Engineer: The target is the stress-response A/B barrel domain-containing protein from Geotrichum candidum.

Target sequence: MPIKHCVFFKYKAGIDPVAKEQITTKLLDLQKLCLDPTTKETYIRPGAITIGGNVSTENLGKGYDLGFVIDFDTFEQSEYYAHKDPAHDAYKAFVGPLVADAFVFDIKA

Starting minibinder: SEKIYKRLYEGAFAVDNIEVAREVFYLVRLLKEGDDIEEARKAAKSVVKKLKKETKEAAEIAEELEELFKEEGLL

A model of the two together, with the target as the first chain:
């Protein structure tokens, strides 16, 4: 069962532009750093992460600044990523002090 | 402790070497699982050794990790 893992961040006021860039580049690095614990191979395919700022003109973004989608091939991969993956844990520890809010919505697709 | 994980994450981010970063995260997983102390000790020794050879920042982190690992019985 494929999963679209949809995440939106609101940056803290005054966030350093270098830190903004790092939020993006460290997320993309997860394609190489997230390993299946059994096979020891990567489980996030190259190109499976789409990330960018809000370009909508409808004024319905609710103040969120950055959005990304990770394409997981299986529910089991999305669950390991969410709860067990140490590279994802490191990413969360990096991002946590930099964001004022996060919204997560997983889609069966 | 949380200090060990924080320094391990910083070590992984301080290197351009993807294989060293992966070894750091392997050690993090072993420590959180807690069911194979001998493999964790082996991985801790390897992580310290390899981080010392990377960047100046990684080497400084490795020195701190070495002391923290000794306190926790991992070295």
């Amino acid at each position: 069962m494929p999963i679209k893992h949809c995440v939106f961040f609101k940056y803290k006021a005054g966030i350093d532009p270098v830190a903004k860039e790092q939020i993006t580049t460290k997320l993309l690095d997860l394609q190489k750093l997230c390993l299946d614990p059994t096979t020891k191979e990567t489980y996030i395919r190259p190109g499976a992460i789409t990330i960018g700022g809000n370009v909508s003109t409808e004024n319905l973004g609710k103040g969120y600044d950055l959005g990304f989608v990770i394409d997981f091939d299986t529910f089991e991969q999305s669950e390991y990523y969410a709860h067990k993956d140490p590279a994802h844990d490191a990413y969360k520890a990096f991002v946590g002090p930099l964001v004022a809010d996060a919204f997560v919505f997983d889609i069966k697709a | 402790s949380e200090k060990i994980y924080k320094r391990l994450y910083e070590g992984a981010f301080a290197v351009d070497n993807i294989e060293v970063a992966r070894e750091v995260f392997y050690l993090v997983r072993l420590l959180k699982e807690g069911d194979d102390i001998e493999e964790a000790r082996k991985a801790a020794k390897s992580v310290v050794k390899k981080l010392k050879k990377e960047t100046k920042e990684a080497a400084e982190i490795a020195e701190e990790l070495e002391e923290l690992f000794k306190e926790e019985g991992l070295l």

Analyst: Every structure and every effect on binding here is computed, not measured.

Engineer: What does the binder's double swap Y9V and F25A do to affinity for the target?

Analyst: It sharply reduces predicted affinity. In the parent, our best design so far, Y9 on the first helix lies against target D89, A90 and A93, while F25 on the second covers target L33, P86, A87 and A90. The variant cannot be placed reliably. Removing both rings probably strips away much of the nonpolar contact, though this round can't divide the blame.

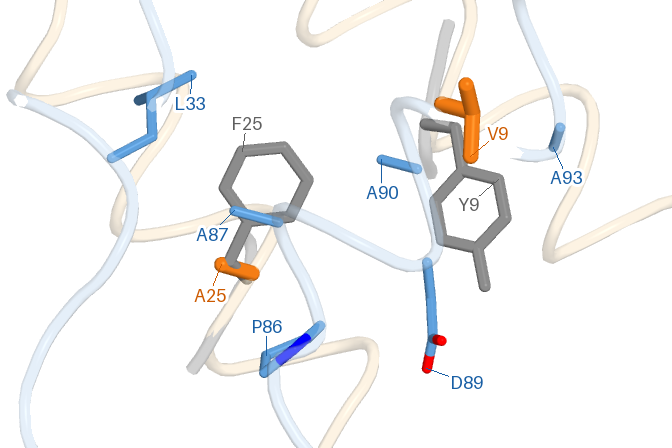
Y9V and F25A with target L33, P86, A87, D89, A90 and A93, with old side chains gray, new ones orange and target residues blue. These views use one predicted model apiece and draw its polar contacts as dashes; the text counts only contacts that most of the models share.

Engineer: If the V28A variant were made, would it lose its grip?

Analyst: Yes, its predicted grip would loosen greatly. V28, on the binder's second helix, rests against target P86, which alanine hardly reaches. That small hydrophobic contact seems to matter in this parent.

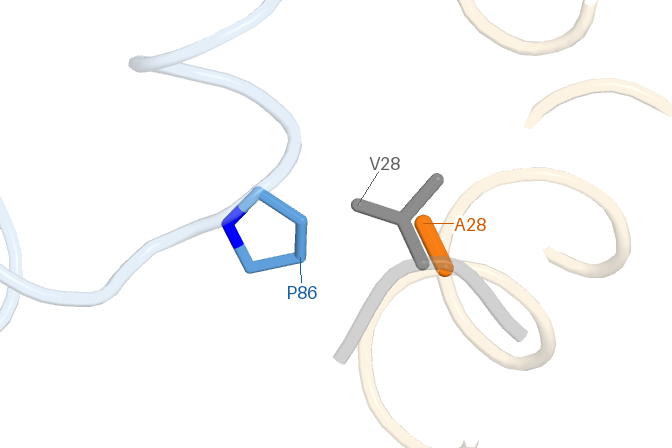
V28A beside target P86.

Engineer: If the binder carried R22F and K32G, would binding get stronger?

Analyst: No, it is predicted to weaken severely. On the second helix, binder R22 hydrogen-bonds to the backbone of target K32 and leans on target L35. The binder's own K32 forms a salt bridge with target D89. Neither replacement can supply those polar bonds, and glycine may also destabilize the helix. No dependable binding position emerges, and either swap could be responsible.

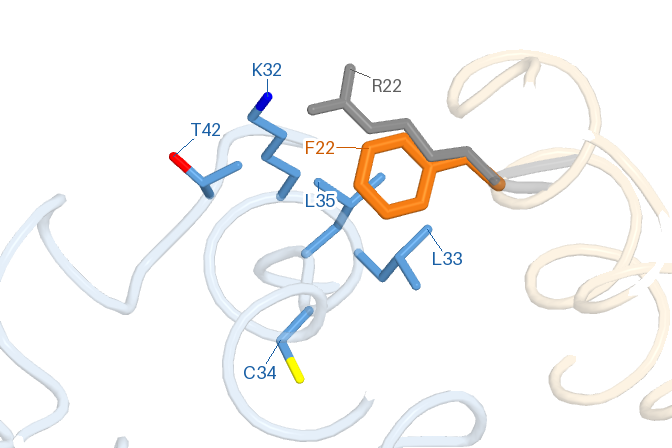
R22F, with the variant laid onto the parent's pose, near target K32, L33, C34, L35 and T42.

Engineer: What does R22Y alone do to affinity?

Analyst: It cuts predicted affinity heavily, leaving the binder's placement uncertain. Tyrosine can donate a hydrogen bond, but its rigid ring probably can't follow arginine's flexible path past target L35 to the backbone of target K32.

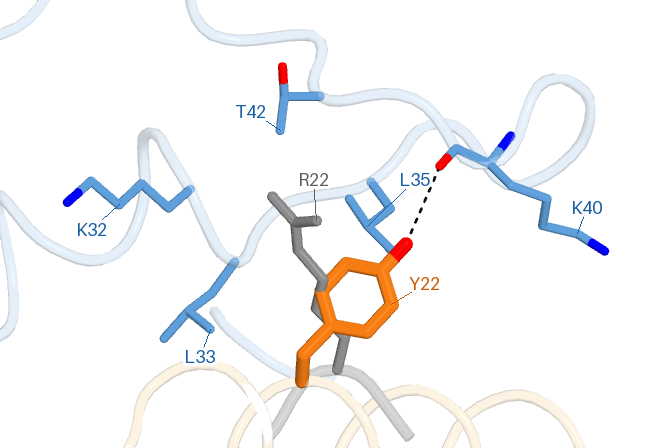
R22Y near target K32, L33, L35, K40 and T42.

Engineer: Would an R29E variant lose its grip?

Analyst: Yes, the modelled grip would be far looser. R29, on the binder's second helix, touches target P37 but sits near target K40, a like charge. Glutamate instead hydrogen-bonds to target Y80 and meets P86. Binder F13 gains target Y91, F94 and a backbone hydrogen bond with K26, while binder Y9 loses target A93. The contacts don't readily explain so large a drop, but removing the charge repulsion is evidently not enough.

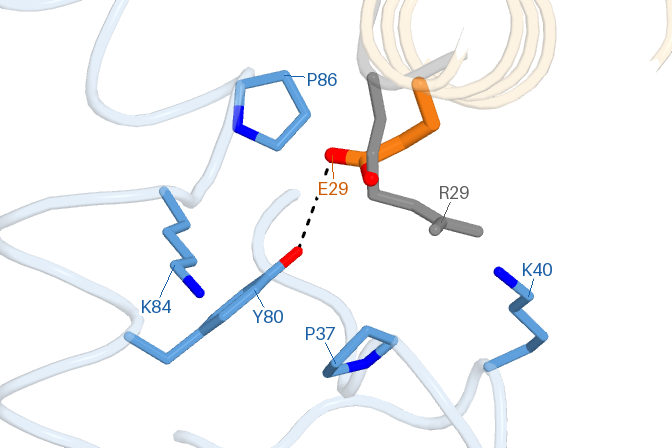
R29E among target P37, K40, Y80, K84 and P86.

Engineer: Would R29M make binding stronger?

Analyst: No, predicted binding would stay about the same. Uncharged methionine keeps target P37 and also lies against K40. Binder I18 picks up target D29, and binder Y26 picks up target L35 and K40, but binder Y9 slips off target A93. These changes may cancel out, and the parent stays.

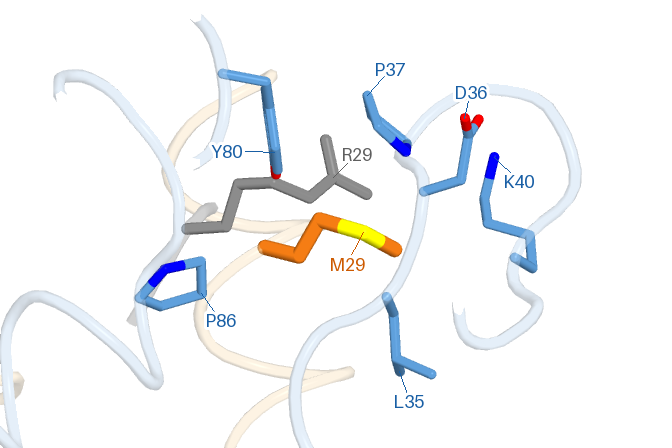
R29M with target L35, D36, P37, K40, Y80 and P86.

Engineer: What do I18L and Y26V together do to affinity?

Analyst: They reduce predicted affinity. Both sit on the binder's second helix. Leucine keeps isoleucine's contacts with target K32 and L33 and adds D29. Binder Y26 only grazes target K40, and valine only grazes L35. Elsewhere, binder F13 gains target Y91 and F94, while binder Y9 loses target A93. The added contacts bring no benefit overall, and neither swap can be singled out.

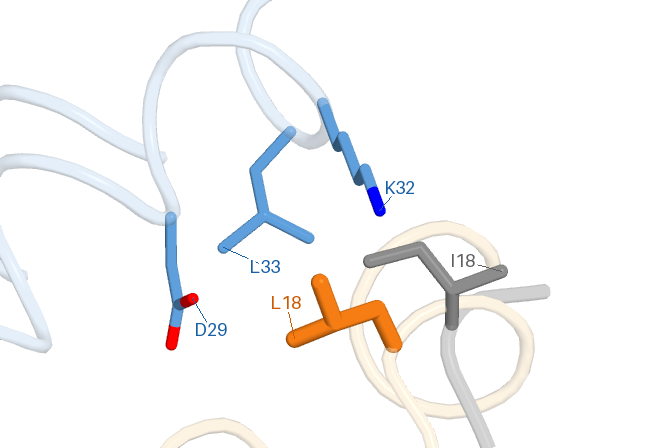
I18L beside target D29, K32 and L33.

Engineer: With just Y9V, would the binder lose its grip?

Analyst: Yes, its predicted grip would loosen drastically, with no reliable fit to the target. So this swap is damaging even with binder F25 intact. Valine is probably too short to cover target D89, A90 and A93 as tyrosine does.

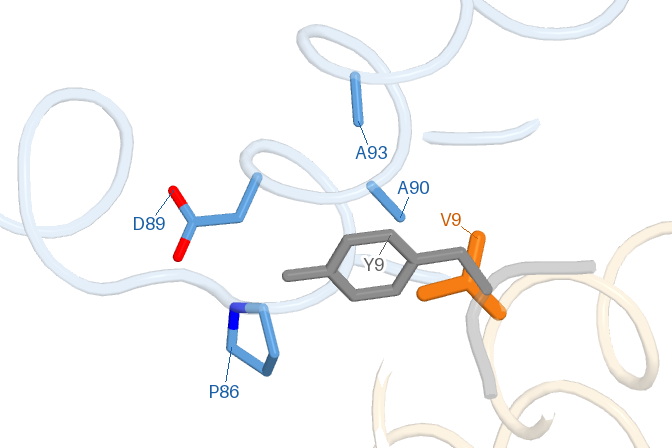
Y9V facing target P86, D89, A90 and A93.

Engineer: If the binder carried R22P, would binding get stronger?

Analyst: No, it is expected to be much weaker, and the arrangement of the complex becomes uncertain. Proline can't donate arginine's hydrogen bond to the backbone of target K32. It also lacks the backbone NH that a helix relies on, so it may distort the binder's second helix.

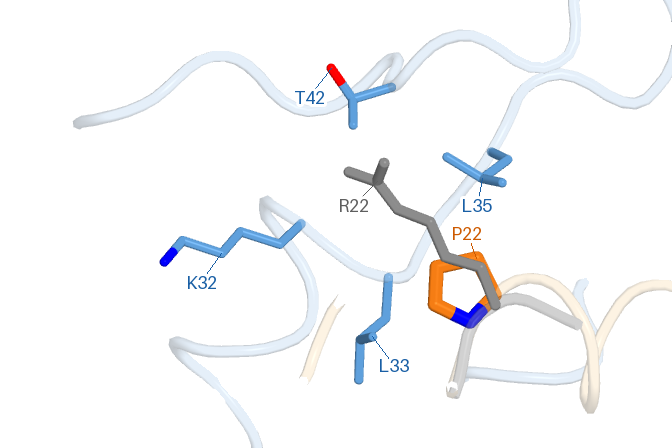
R22P near target K32, L33, L35 and T42.

Engineer: What does F25M do to affinity?

Analyst: It lowers predicted affinity steeply, and the binder finds no convincing position. Methionine is hydrophobic too, but narrow and flexible. The patch formed by target L33, P86, A87 and A90 seems to need phenylalanine's broad, flat face.

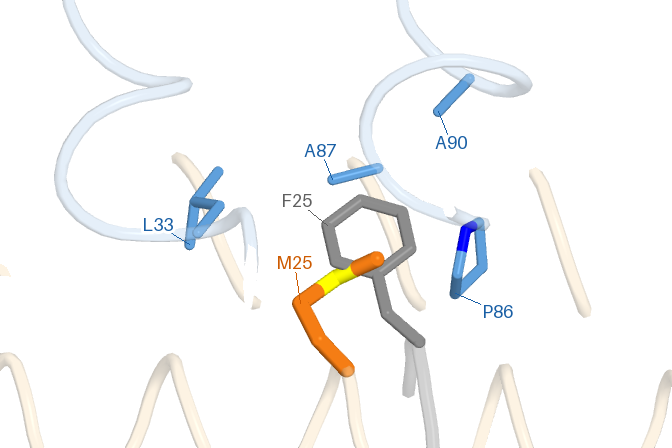
F25M against target L33, P86, A87 and A90.

Engineer: Would an R29K variant lose its grip?

Analyst: Yes, by a wide margin in the prediction. Lysine keeps the positive charge near target K40 and gives up the contact with P37. Glutamate also lost P37 and fared badly, whereas methionine kept it and held level, which suggests that touching this proline matters.

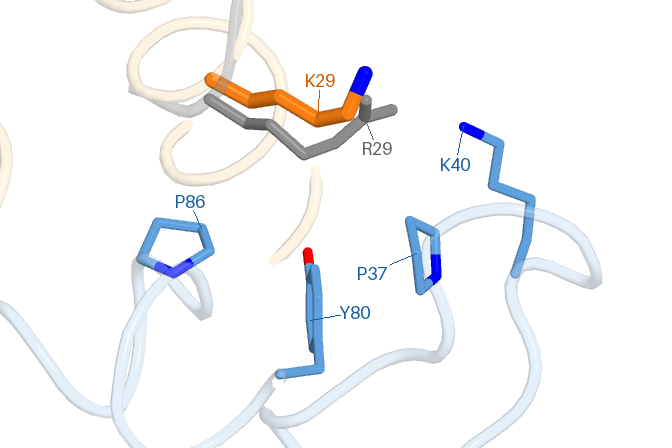
R29K with target P37, K40, Y80 and P86.

Engineer: Would Y9F make binding stronger?

Analyst: No, computed binding would weaken greatly, with no trustworthy placement. Only the hydroxyl is removed, so a ring alone seems insufficient against target D89, A90 and A93. Binder Y9 shows no hydrogen bond to the target, so the contacts don't explain this sensitivity.

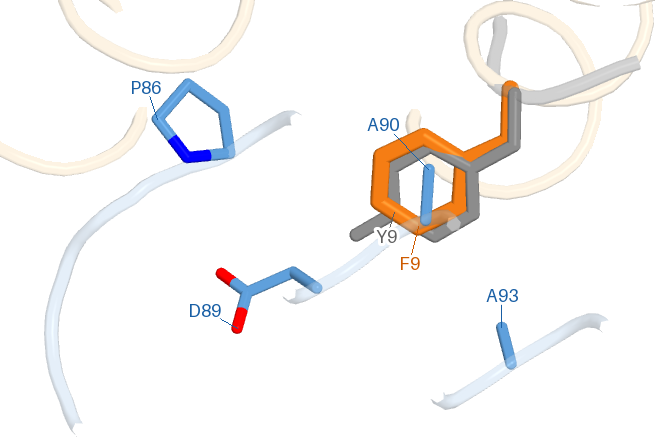
Y9F facing target P86, D89, A90 and A93.

Engineer: What does combining V28A with R29Y do to affinity?

Analyst: It raises predicted affinity substantially, and this variant becomes the parent. Binder A28 again hardly reaches target P86, but Y29 spans target P37, Y80 and P86 without placing a positive charge near K40. Binder Y26 also settles against target K40, and binder E33 against target K84.

Since V28A alone was harmful, the tyrosine probably drives the gain, taking over contact with P86. R29Y is not tried alone, so I can't say whether alanine makes room for the ring or is merely tolerated.

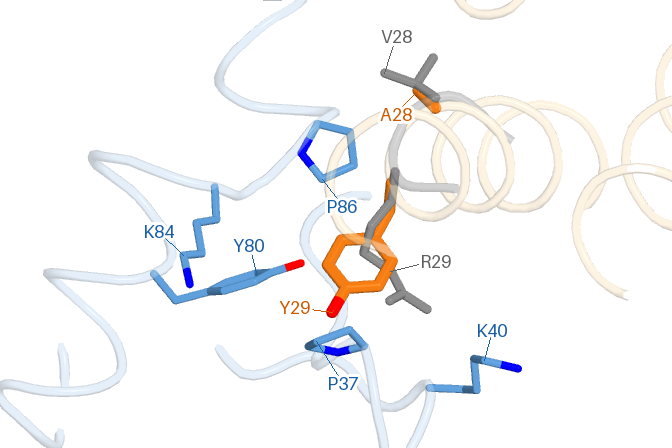
R29Y and V28A with target P37, K40, Y80, K84 and P86.

Engineer: If Y9I were added to that parent, would it lose its grip?

Analyst: Yes, the predicted grip would loosen a great deal. Isoleucine keeps target D89 and A90 but misses A93. Binder Y5 gains contact with target P86 and D89, including a hydrogen bond to D89, while binder Y29 loses target P86. The binder may be shifting around the shorter side chain, and the new contacts apparently don't compensate.

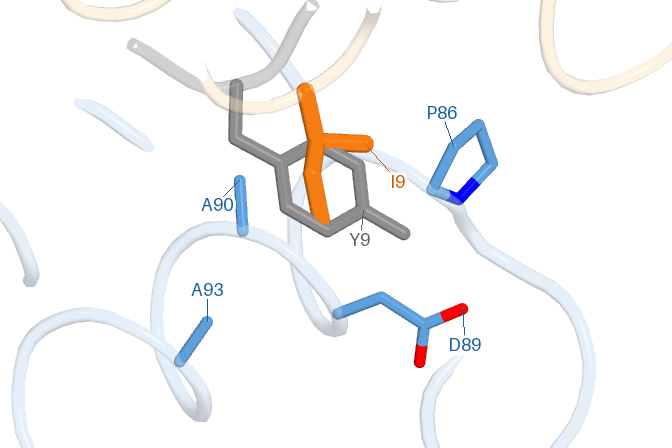
Y9I facing target P86, D89, A90 and A93.

Engineer: If the binder carried F13Y, would binding get stronger?

Analyst: Yes, it is predicted to get stronger, and F13Y is carried into the parent. On the first helix, binder F13 touches target K26 and A90. Tyrosine keeps both, adds F94 and hydrogen-bonds to the backbone of target Y91. The hydroxyl probably anchors a ring that already fits.

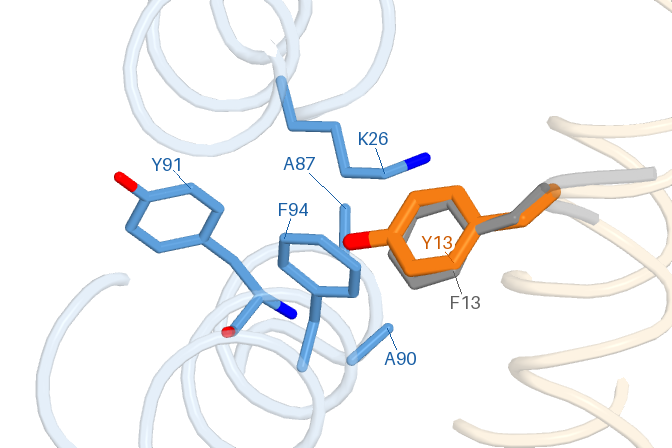
F13Y among target K26, A87, A90, Y91 and F94.

Engineer: What does I18Q do to affinity?

Analyst: It reduces predicted affinity, although glutamine still touches target K32 and L33, and binder R22 gains target L33. A polar amide may suit the leucine and the lysine's hydrocarbon stem less well than isoleucine does.

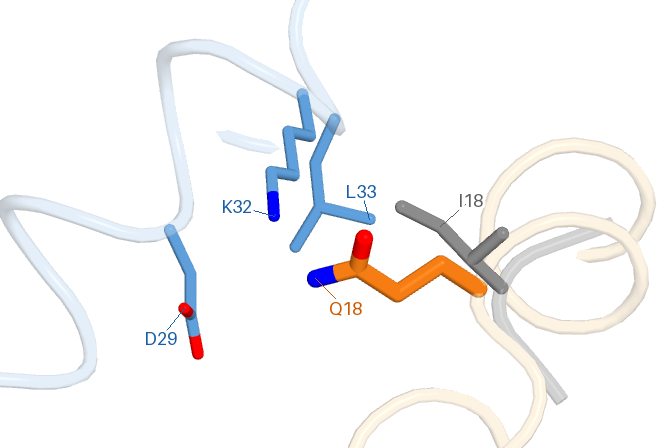
I18Q beside target D29, K32 and L33.

Engineer: Would a variant with Y26D and E33D lose its grip?

Analyst: Yes, its modelled grip would loosen sharply, and its position becomes unreliable. In the parent's second helix, Y26 lies against target K40 and E33 against target K84. Aspartates complement those lysines in charge, but they are short and favor helices poorly, which may outweigh the attraction. This round doesn't separate the swaps.

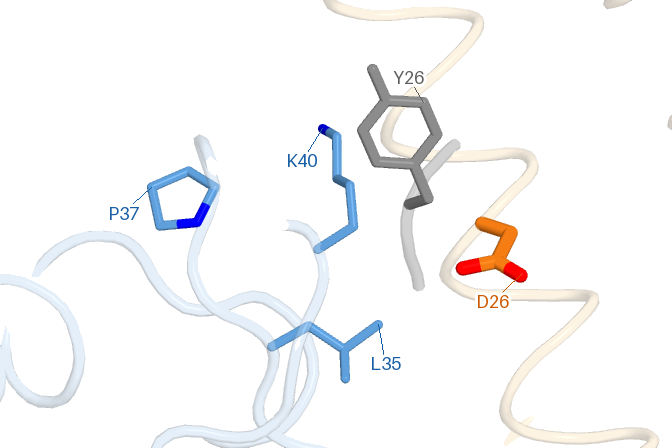
Y26D near target L35, P37 and K40.

Engineer: Would Y13F with R22V make binding stronger?

Analyst: No, it would be far weaker by prediction. Binder F13 keeps target K26 and A90 but loses F94 and the hydrogen bond to Y91. Binder V22 keeps target L35 but loses the bond to the backbone of target K32. Undoing F13Y should cost something, and the size of the drop suggests that losing arginine adds to it.

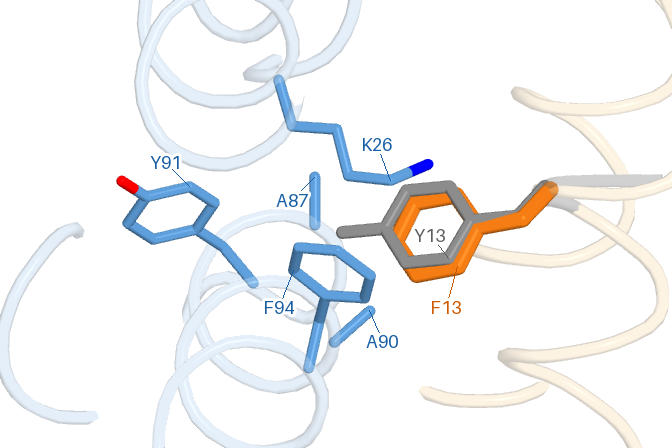
Y13F among target K26, A87, A90, Y91 and F94.

Engineer: What does Y26D paired with E33Y do to affinity?

Analyst: It leaves predicted affinity about where it was, so the parent stays. Binder D26 forms a salt bridge with target K40, and binder Y33 keeps the contact with target K84. Aspartate at 26 is therefore tolerable in this pairing. The earlier Y26D variant differs only at 33, which points to the short aspartate there as the problem, at least alongside D26.

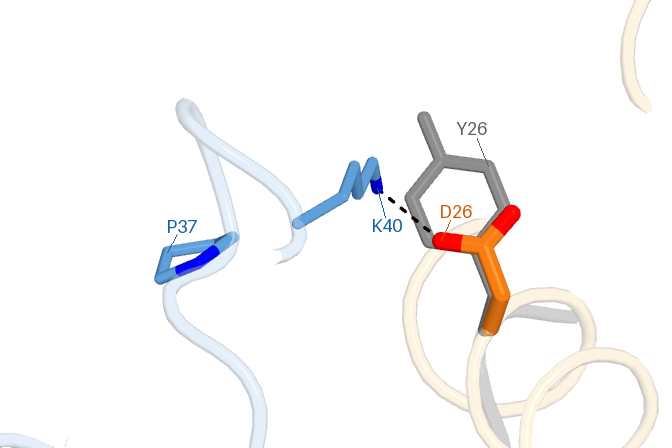
Y26D beside target P37 and K40.

Engineer: Which design is best overall?

Analyst: The one carrying F13Y, V28A and R29Y. It is predicted to bind far better than the start, with a confidently modelled interface.

Final sequence: SEKIYKRLYEGAYAVDNIEVAREVFYLAYLLKEGDDIEEARKAAKSVVKKLKKETKEAAEIAEELEELFKEEGLL

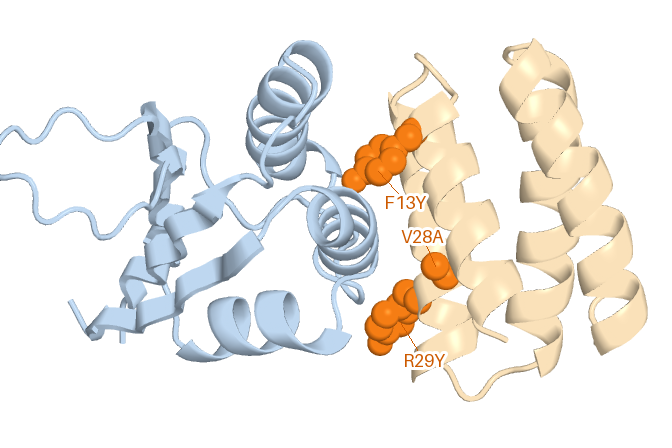
The whole final complex, with the target pale blue, the binder pale orange and the side chains that differ from the start as orange spheres.

Engineer: What does this target want from a binder?

Analyst: The predictions favor aromatic rings across its alanine- and proline-rich surface. That means tyrosine at binder position 9 over target A90 and A93, phenylalanine at 25 over target L33, P86, A87 and A90, and tyrosine at 29, paired with alanine at 28, spanning target P37, Y80 and P86.

They also favor hydrogen bonds to the target's backbone, from binder Y13 to target Y91 and from binder R22 to target K32. Isoleucine is preferred to glutamine at binder position 18. Binder K32 keeps its salt bridge to target D89, though its value is not isolated, and binder positions 26 and 33 allow some variation beside the target's lysines.

The predictions argue against replacing binder Y9, R22 or F25, even with similar residues, against lysine or glutamate at 29, against aspartates at both 26 and 33, and against shrinking 28 without a ring at 29 to cover target P86.